Student: The target is the Activator of Hsp90 ATPase homologue 1/2-like C-terminal domain-containing protein.

Its sequence: MTSEIISATPDREIVTTRIINETRDLVYSAWSDPDHLKNWWGPKGFTNTFHEFDLRPGGKWSFIMHGPEKGNYPNECEFTKVEKPSLIAWKRFSKPLFQVAVTFDEVSENSTKVVFKMIFDTAEECEKLKPFVVDKNEENFDKLEIELSKMK

The starting minibinder: DEEEDETDELFELFQRLQRRARRHGFDSPEVRRLEERVLEALLFGSPDAFKYYFNQFRRAFRRERRRRR

Structure prediction before any mutation:
Amino acid sequence: MTSEIISATPDREIVTTRIINETRDLVYSAWSDPDHLKNWWGPKGFTNTFHEFDLRPGGKWSFIMHGPEKGNYPNECEFTKVEKPSLIAWKRFSKPLFQVAVTFDEVSENSTKVVFKMIFDTAEECEKLKPFVVDKNEENFDKLEIELSKMK
Amino acid sequence: DEEEDETDELFELFQRLQRRARRHGFDSPEVRRLEERVLEALLFGSPDAFKYYFNQFRRAFRRERRRRR
């Protein structure tokens, strides 16, 4: 039974969905194993340094994203729900403040539907970033699929 | 907080310049690159990176405006 799903009005949400031709366990492990997650997290051209990744409700996720040029972006997050292998959710303590819920559903034995939902504190903040975030989330999912192809 | 208030004010200015850039077709590689850097700084949360790239974006915007007028 899926735990309570984080929900808000559509004008505060950005939802990215992709069907990935890999098992749910493999897709979930790309998120849940920091040695994999650090390789693909972030849009094209970004890399990561993880300081803490405690995957449990209340656990800290502390990392720096390294973008092009002078981009170094410290991120501080707390996991709010972890229900292996179907749900991971967290909230950010660094600005911009938003929450994320990722769900993993089996479409078939070797195919997984991933729903990546970002929930912003306000509709104004969501609207400001939405076009950029939509494009960057697609880039991020492309990187995920590349990482998955290297995992066996 | 005071740093967050300043960032909010600069973001509003950035949005106005973004709309003007779209309206006038200011999409040179430099303007597009800097807009992306500003948006990255906003999304991934660095006020210092935001101010740095926003100042460069403003300069690039003004340079392109002068070239077209």

Every structure and binding effect here is computed rather than measured.

Does Q15R+E40V help or hurt?

Tutor: It hurts predicted binding badly. In the starting design, our first template, binder Glu40 in helix 2 rests against target Phe46 and Phe132, while binder Gln15 in helix 1 grazes target Lys128. The mutant has no reliable placement. Valine may be too short to replace glutamate, but the edits cannot be judged separately.

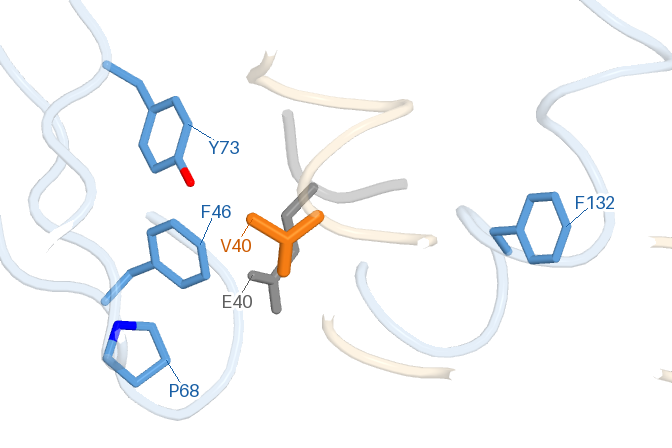
E40V beside target Phe46, Pro68, Tyr73 and Phe132, with the old side chain gray, the new one orange and target residues blue. These views use one predicted model apiece and draw its polar contacts as dashes; the text counts only contacts that most of the models share.

Student: How does E36W+A41W+L42Y alter recognition of the target?

Tutor: Predicted recognition worsens sharply, leaving no trustworthy complex. The template's Glu36 touches target Phe132 and forms a salt bridge with Lys136. Binder Ala41 skims target Tyr73, and binder Leu42 skims target Pro96 and Leu129. Three bulky aromatics may overcrowd helix 2.

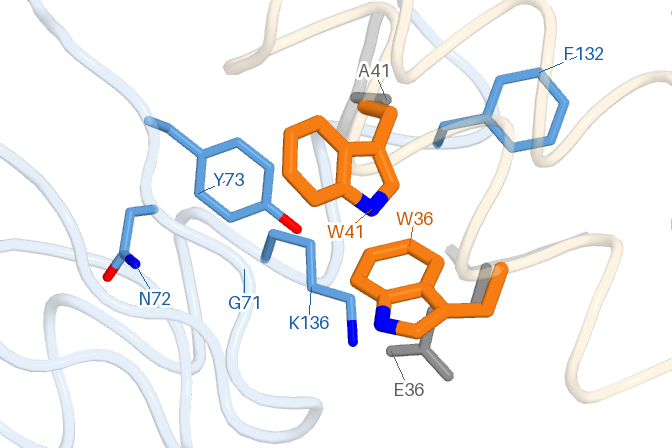
E36W and A41W with target Gly71, Asn72, Tyr73, Phe132 and Lys136.

Student: Does the L43V+F44D mutant bind more tightly than the template?

Tutor: No, it is predicted to bind far less tightly, with no convincing fit. In the template's helix 2, Leu43 meets target Phe132 and Val133, and Phe44 nestles among target Pro43, Phe46, Met65 and Tyr73. A short, charged aspartate probably suits that largely nonpolar patch poorly.

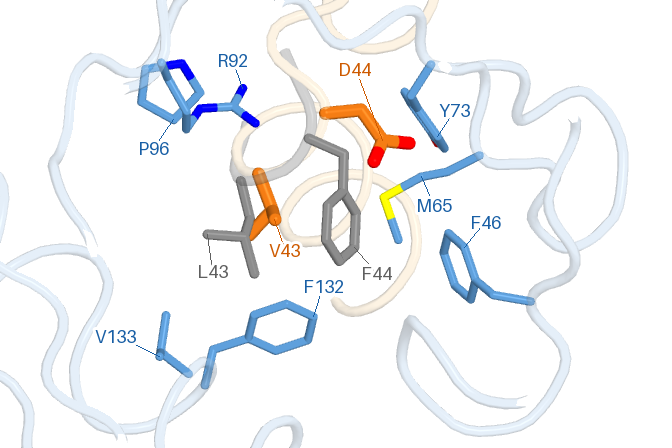
F44D and L43V, laid onto the template's pose, near target Phe46, Met65, Tyr73, Phe132 and Val133.

Student: Could Q15I+R33E boost binding?

Tutor: No, expected binding falls steeply, and the binder's position becomes uncertain. Binder Arg33 in helix 2 pairs with target Glu69, so glutamate could turn attraction into repulsion. Replacing binder Gln15, beside target Lys128, may also contribute.

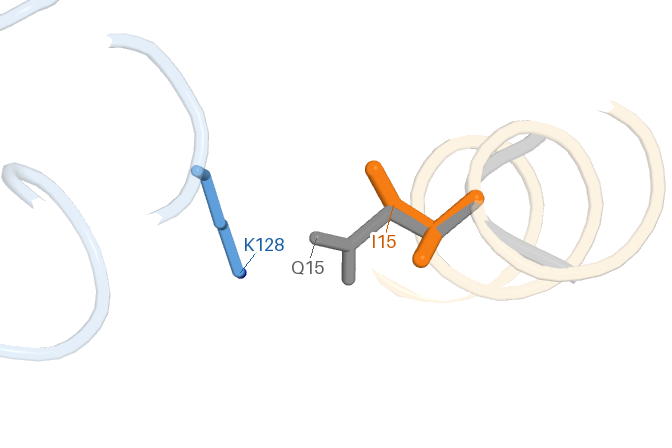
Q15I, laid onto the template's pose, near target Lys128.

Student: True or false: E40Y+L43I costs the binder some binding.

Tutor: True, the prediction is a loss. Binder Tyr40 keeps target Phe46 and Phe132 and adds Pro43, Pro68 and Lys136, while binder Ile43 retains leucine's partners. However, Ser46 in the binder's loop leaves target Tyr73. The larger ring may gain local contacts at the expense of the overall fit.

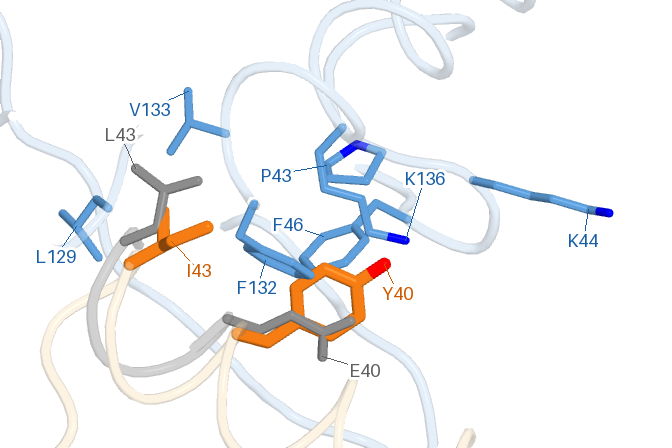
E40Y and L43I among target Pro43, Phe46, Phe132, Val133 and Lys136.

Student: For D8I+E36K, which way does binding move, if at all?

Tutor: Downward: computed binding deteriorates. Binder position 8 has no lasting contact before or after. Binder Lys36 gives up the salt bridge to target Lys136 and only brushes Phe132, perhaps because the two lysines repel each other.

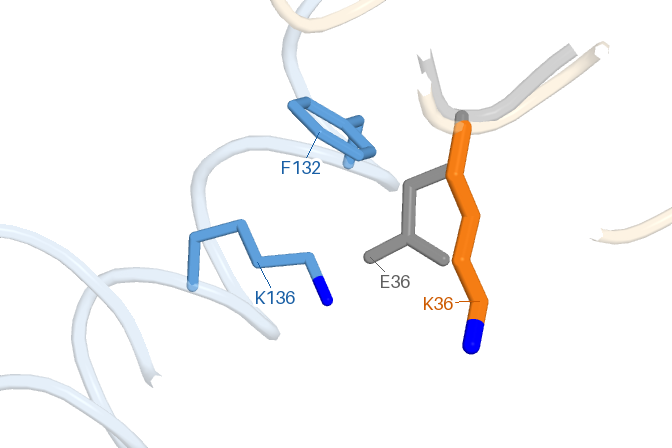
E36K beside target Phe132 and Lys136.

Student: Does L42V+A49I help or hurt?

Tutor: It helps predicted binding, and this mutant becomes the template. Glancing contacts turn firm: binder Val42 settles against target Leu129, and binder Ile49, in helix 3, against target Tyr73. Binder Tyr53 also gains a hydrogen bond to target Glu69 and contact with Lys70. Isoleucine plausibly fills space that alanine leaves empty, though either edit could drive the gain.

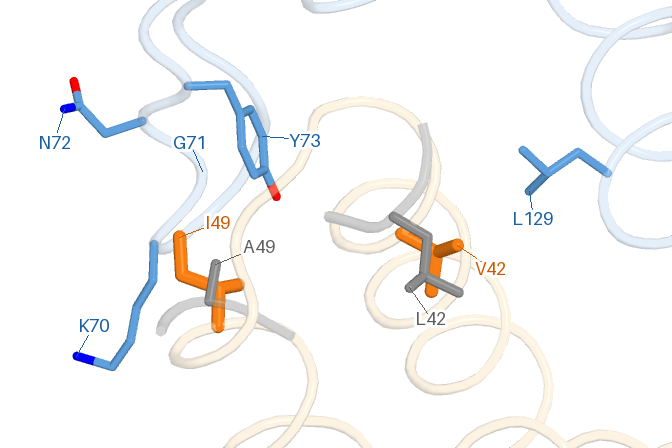
A49I and L42V with target Lys70, Gly71, Asn72, Tyr73 and Leu129.

Student: What does R33K+V42T do to recognition?

Tutor: Modelled recognition is about the same, so the template stays. Binder Lys33 preserves the salt bridge to target Glu69, although binder Arg37 stops leaning on that glutamate. Binder Thr42, shaped much like valine, still meets target Leu129. Conserving charge at one site and shape at the other seems sufficient.

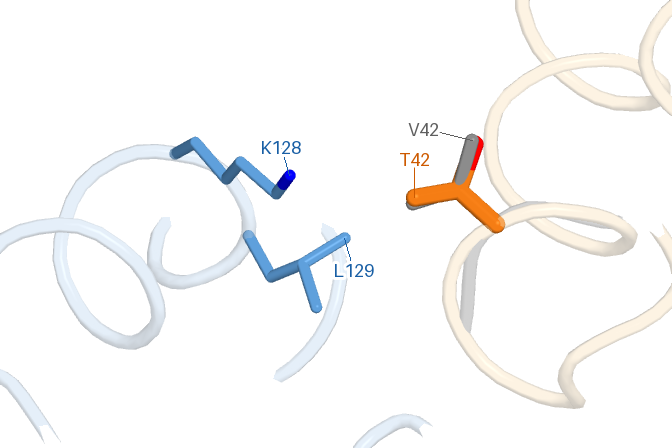
V42T beside target Lys128 and Leu129.

Student: Does L39E+I49L bind more tightly than the template?

Tutor: Yes, it is predicted to, and both edits carry forward. Binder Glu39 in helix 2 lies against target Phe132 just as leucine does, presumably through its nonpolar stem. Binder Leu49 reaches target Lys70 as well as Tyr73. The contacts also rearrange: binder Phe11, Phe14 and Val42 gather on target Phe132 as binder Leu43 leaves it, and Val42 releases target Leu129. Binder Glu12 no longer sits near target Glu124, which may relieve repulsion.

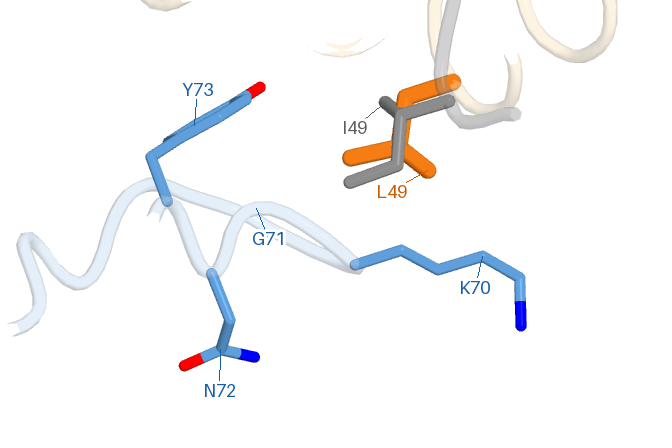
I49L with target Lys70, Gly71, Asn72 and Tyr73.

Student: Could R33Y+A41L raise the binder's affinity?

Tutor: No, predicted affinity drops greatly. Binder Tyr33 still touches target Glu69 but cannot form arginine's salt bridge, and binder Arg37 and Glu36 lose their bridges to target Glu69 and Lys136. Binder Leu41 and Glu40 engage target Tyr73 more closely, apparently too little compensation for the lost charge pairs.

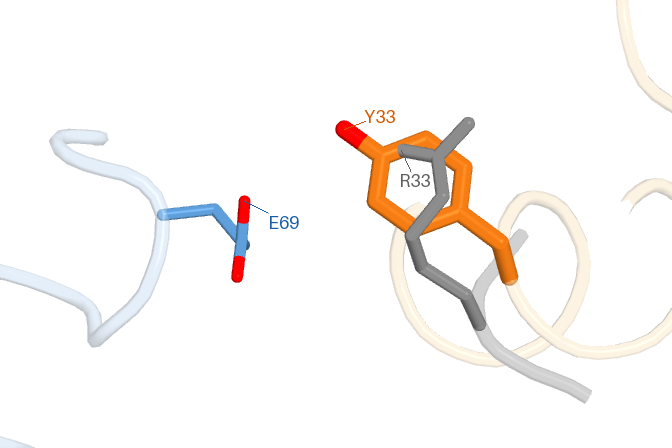
R33Y beside target Glu69.

Student: True or false: E40V+V42L+F44R sacrifices some binding.

Tutor: True, the computed loss is large, and no dependable complex emerges. In the template, Glu40 meets target Phe46, Val42 meets target Phe132, and Phe44 covers the patch around target Met65. All three binder supports change together, so none can take the blame alone.

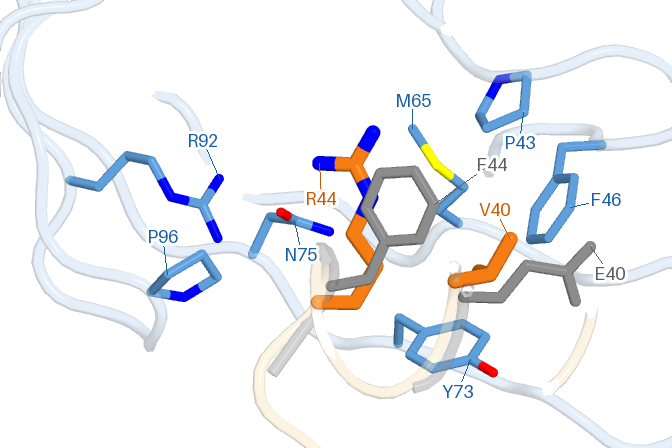
F44R and E40V near target Pro43, Phe46, Met65 and Tyr73.

Student: In which direction, if any, does A41S+V42P+F50L shift binding?

Tutor: Steeply downward, in the prediction. Binder Ser41 loses alanine's light touch on target Tyr73, and binder position 50 has no stable partner either way. Binder Pro42 still meets target Phe132, but proline lacks the backbone hydrogen a helix needs and may distort helix 2. That could explain why binder Phe11, Phe14 and Tyr53 lose packing against target Lys128, Phe132 and Glu69, respectively.

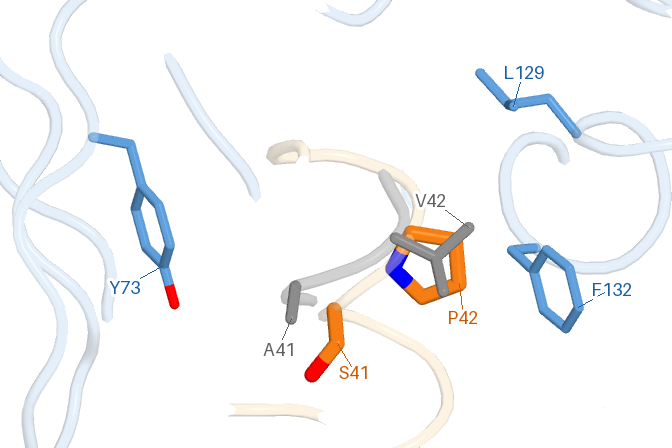
V42P and A41S with target Tyr73, Leu129 and Phe132.

Student: Does F14G+E36Y+E40M help or hurt?

Tutor: It severely hurts expected binding, and the binder cannot be placed with confidence. The template's Phe14 rests on target Phe132, its Glu36 pairs with target Lys136, and its Glu40 meets target Phe46. Glycine removes the ring and may loosen helix 1, while the other edits strip negative charges from helix 2.

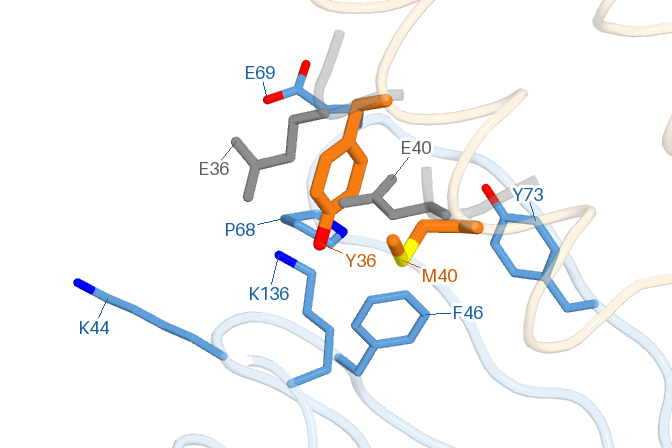
E36Y and E40M near target Phe46, Pro68, Tyr73 and Lys136.

Student: How does L49F+Y52H affect recognition?

Tutor: Predicted recognition worsens. Binder Phe49 keeps target Tyr73 but trades Lys70 for Gly71, and binder His52 loses tyrosine's contact with target Lys70. Binder Tyr53 also loses its hydrogen bond to that lysine's backbone, suggesting that helix 3 sits less snugly along this stretch.

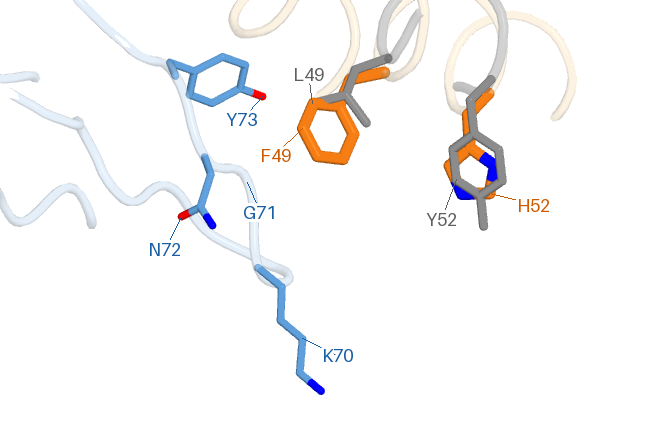
L49F and Y52H with target Lys70, Gly71, Asn72 and Tyr73.

Student: Is F14Y+L43A a tighter binder than the template?

Tutor: No, it is modelled as about equally tight, and is not kept. Binder Tyr14 preserves an aromatic contact with target Phe132, and binder Ala43 touches target Lys136 as leucine does. Binder Glu36 loses its bridge to that lysine, while binder Phe44 gains contact with it. A large side chain seems optional at binder position 43.

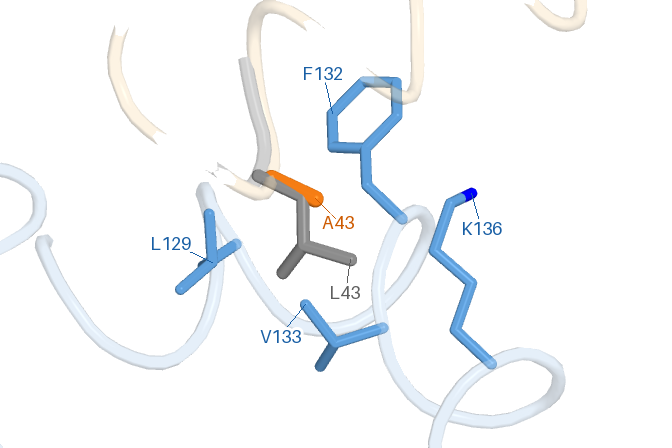
L43A among target Leu129, Phe132, Val133 and Lys136.

Student: Could R33Y+E36L+F44S strengthen binding?

Tutor: No, binding is predicted to be much weaker, with no credible arrangement. Replacing binder Arg33 and Glu36 removes the charges that pair with target Glu69 and Lys136. Binder Ser44 is also probably too small to cover target Met65 and Tyr73 as phenylalanine does.

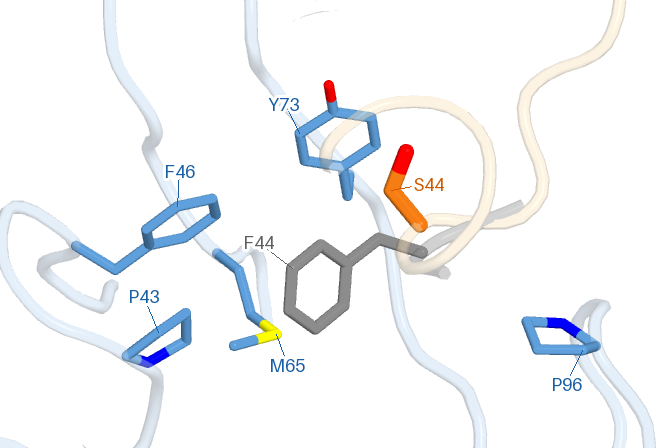
F44S, laid onto the template's pose, near target Pro43, Phe46, Met65 and Tyr73.

Student: True or false: E4F+L43V+Y52L gives up some binding.

Tutor: False; computed binding is roughly retained, and the template stands. Binder Phe4 loses glutamate's salt bridge to target Lys95, but binder Val43 adds target Phe132 and Val133, and binder Leu52 keeps target Lys70. Binder Glu39 replaces Glu36 as the partner of target Lys136. Gains and losses may cancel.

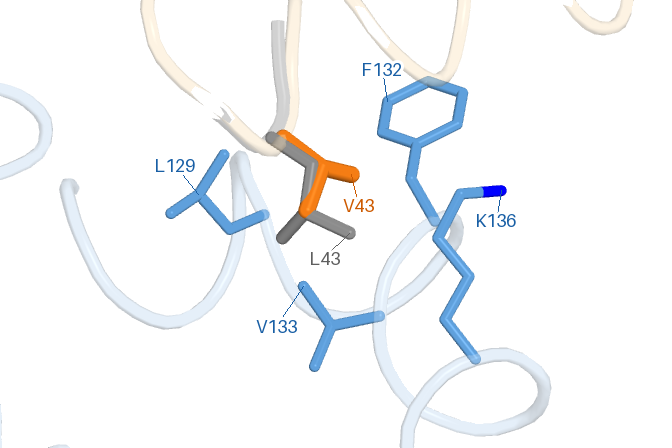
L43V among target Leu129, Phe132, Val133 and Lys136.

Student: For Q15R+L43I+F44R, what is the direction of any change?

Tutor: Upward: predicted binding improves, making this the template. Binder Arg15 lies against target Pro131 and Phe132, where glutamine only grazes Phe132. Binder Ile43 exchanges target Lys136 for Phe132 and Val133. Binder Arg44 gives up target Pro43 and Phe46 but keeps Met65 and Tyr73, plausibly using its long stem and flat charged tip. Each edit also appears in an earlier losing mutant, so the surrounding residues seem to matter.

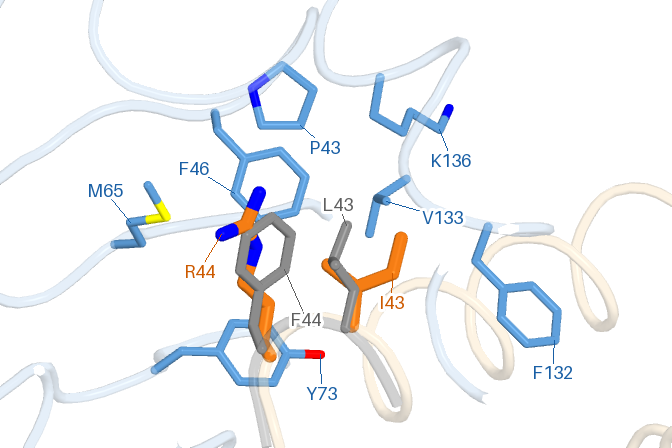
F44R and L43I with target Phe46, Met65, Tyr73, Phe132 and Val133.

Student: Does V42L+Y53D help or hurt?

Tutor: It hurts modelled binding greatly. Binder Leu42 keeps valine's contact with target Phe132, but binder Asp53 loses tyrosine's packing on target Glu69 and its hydrogen bonds to Glu69 and the Lys70 backbone. Aspartate is shorter and may be repelled by that glutamate. Binder Arg37 also loses its salt bridge there.

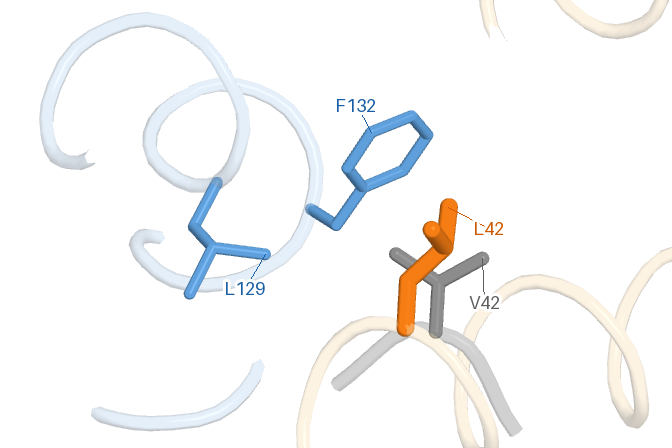
V42L beside target Leu129 and Phe132.

Student: Which design is best overall?

Tutor: The template that incorporates Q15R+L43I+F44R, whose predicted binding is far better than the starting design's. Altogether it carries Q15R+L39E+L42V+L43I+F44R+A49L.

Its sequence: DEEEDETDELFELFRRLQRRARRHGFDSPEVRRLEERVEEAVIRGSPDLFKYYFNQFRRAFRRERRRRR

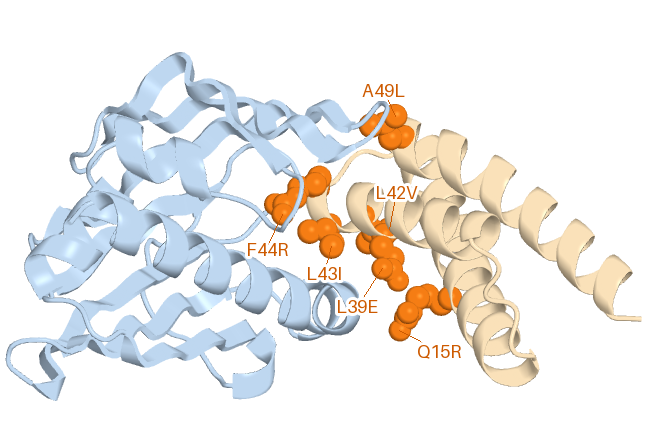
The final complex, with the target pale blue, the binder pale orange and side chains that differ from the start as orange spheres.

Student: What does this target want from a binder?

Tutor: The predictions favor surrounding target Phe132 with aromatics at binder positions 11 and 14, long side chains at 15 and 39, and compact branched ones at 42 and 43, although 43 is tolerant. Near target Glu69 and Lys70, they favor positive charges at binder positions 33 and 37 and tyrosine at 53. Target Tyr73 suits leucine at binder position 49 and phenylalanine or, in suitable company, arginine at 44.

Because the edits come in groups, the warnings are inferences. Every mutant replacing binder Glu36, Glu40 or Ala41 fares worse, though the contacts do not fully explain why, since the Glu36 salt bridge is dispensable. The predictions also favor avoiding proline in helix 2, short polar residues at binder position 44, and acidic residues facing target Glu69.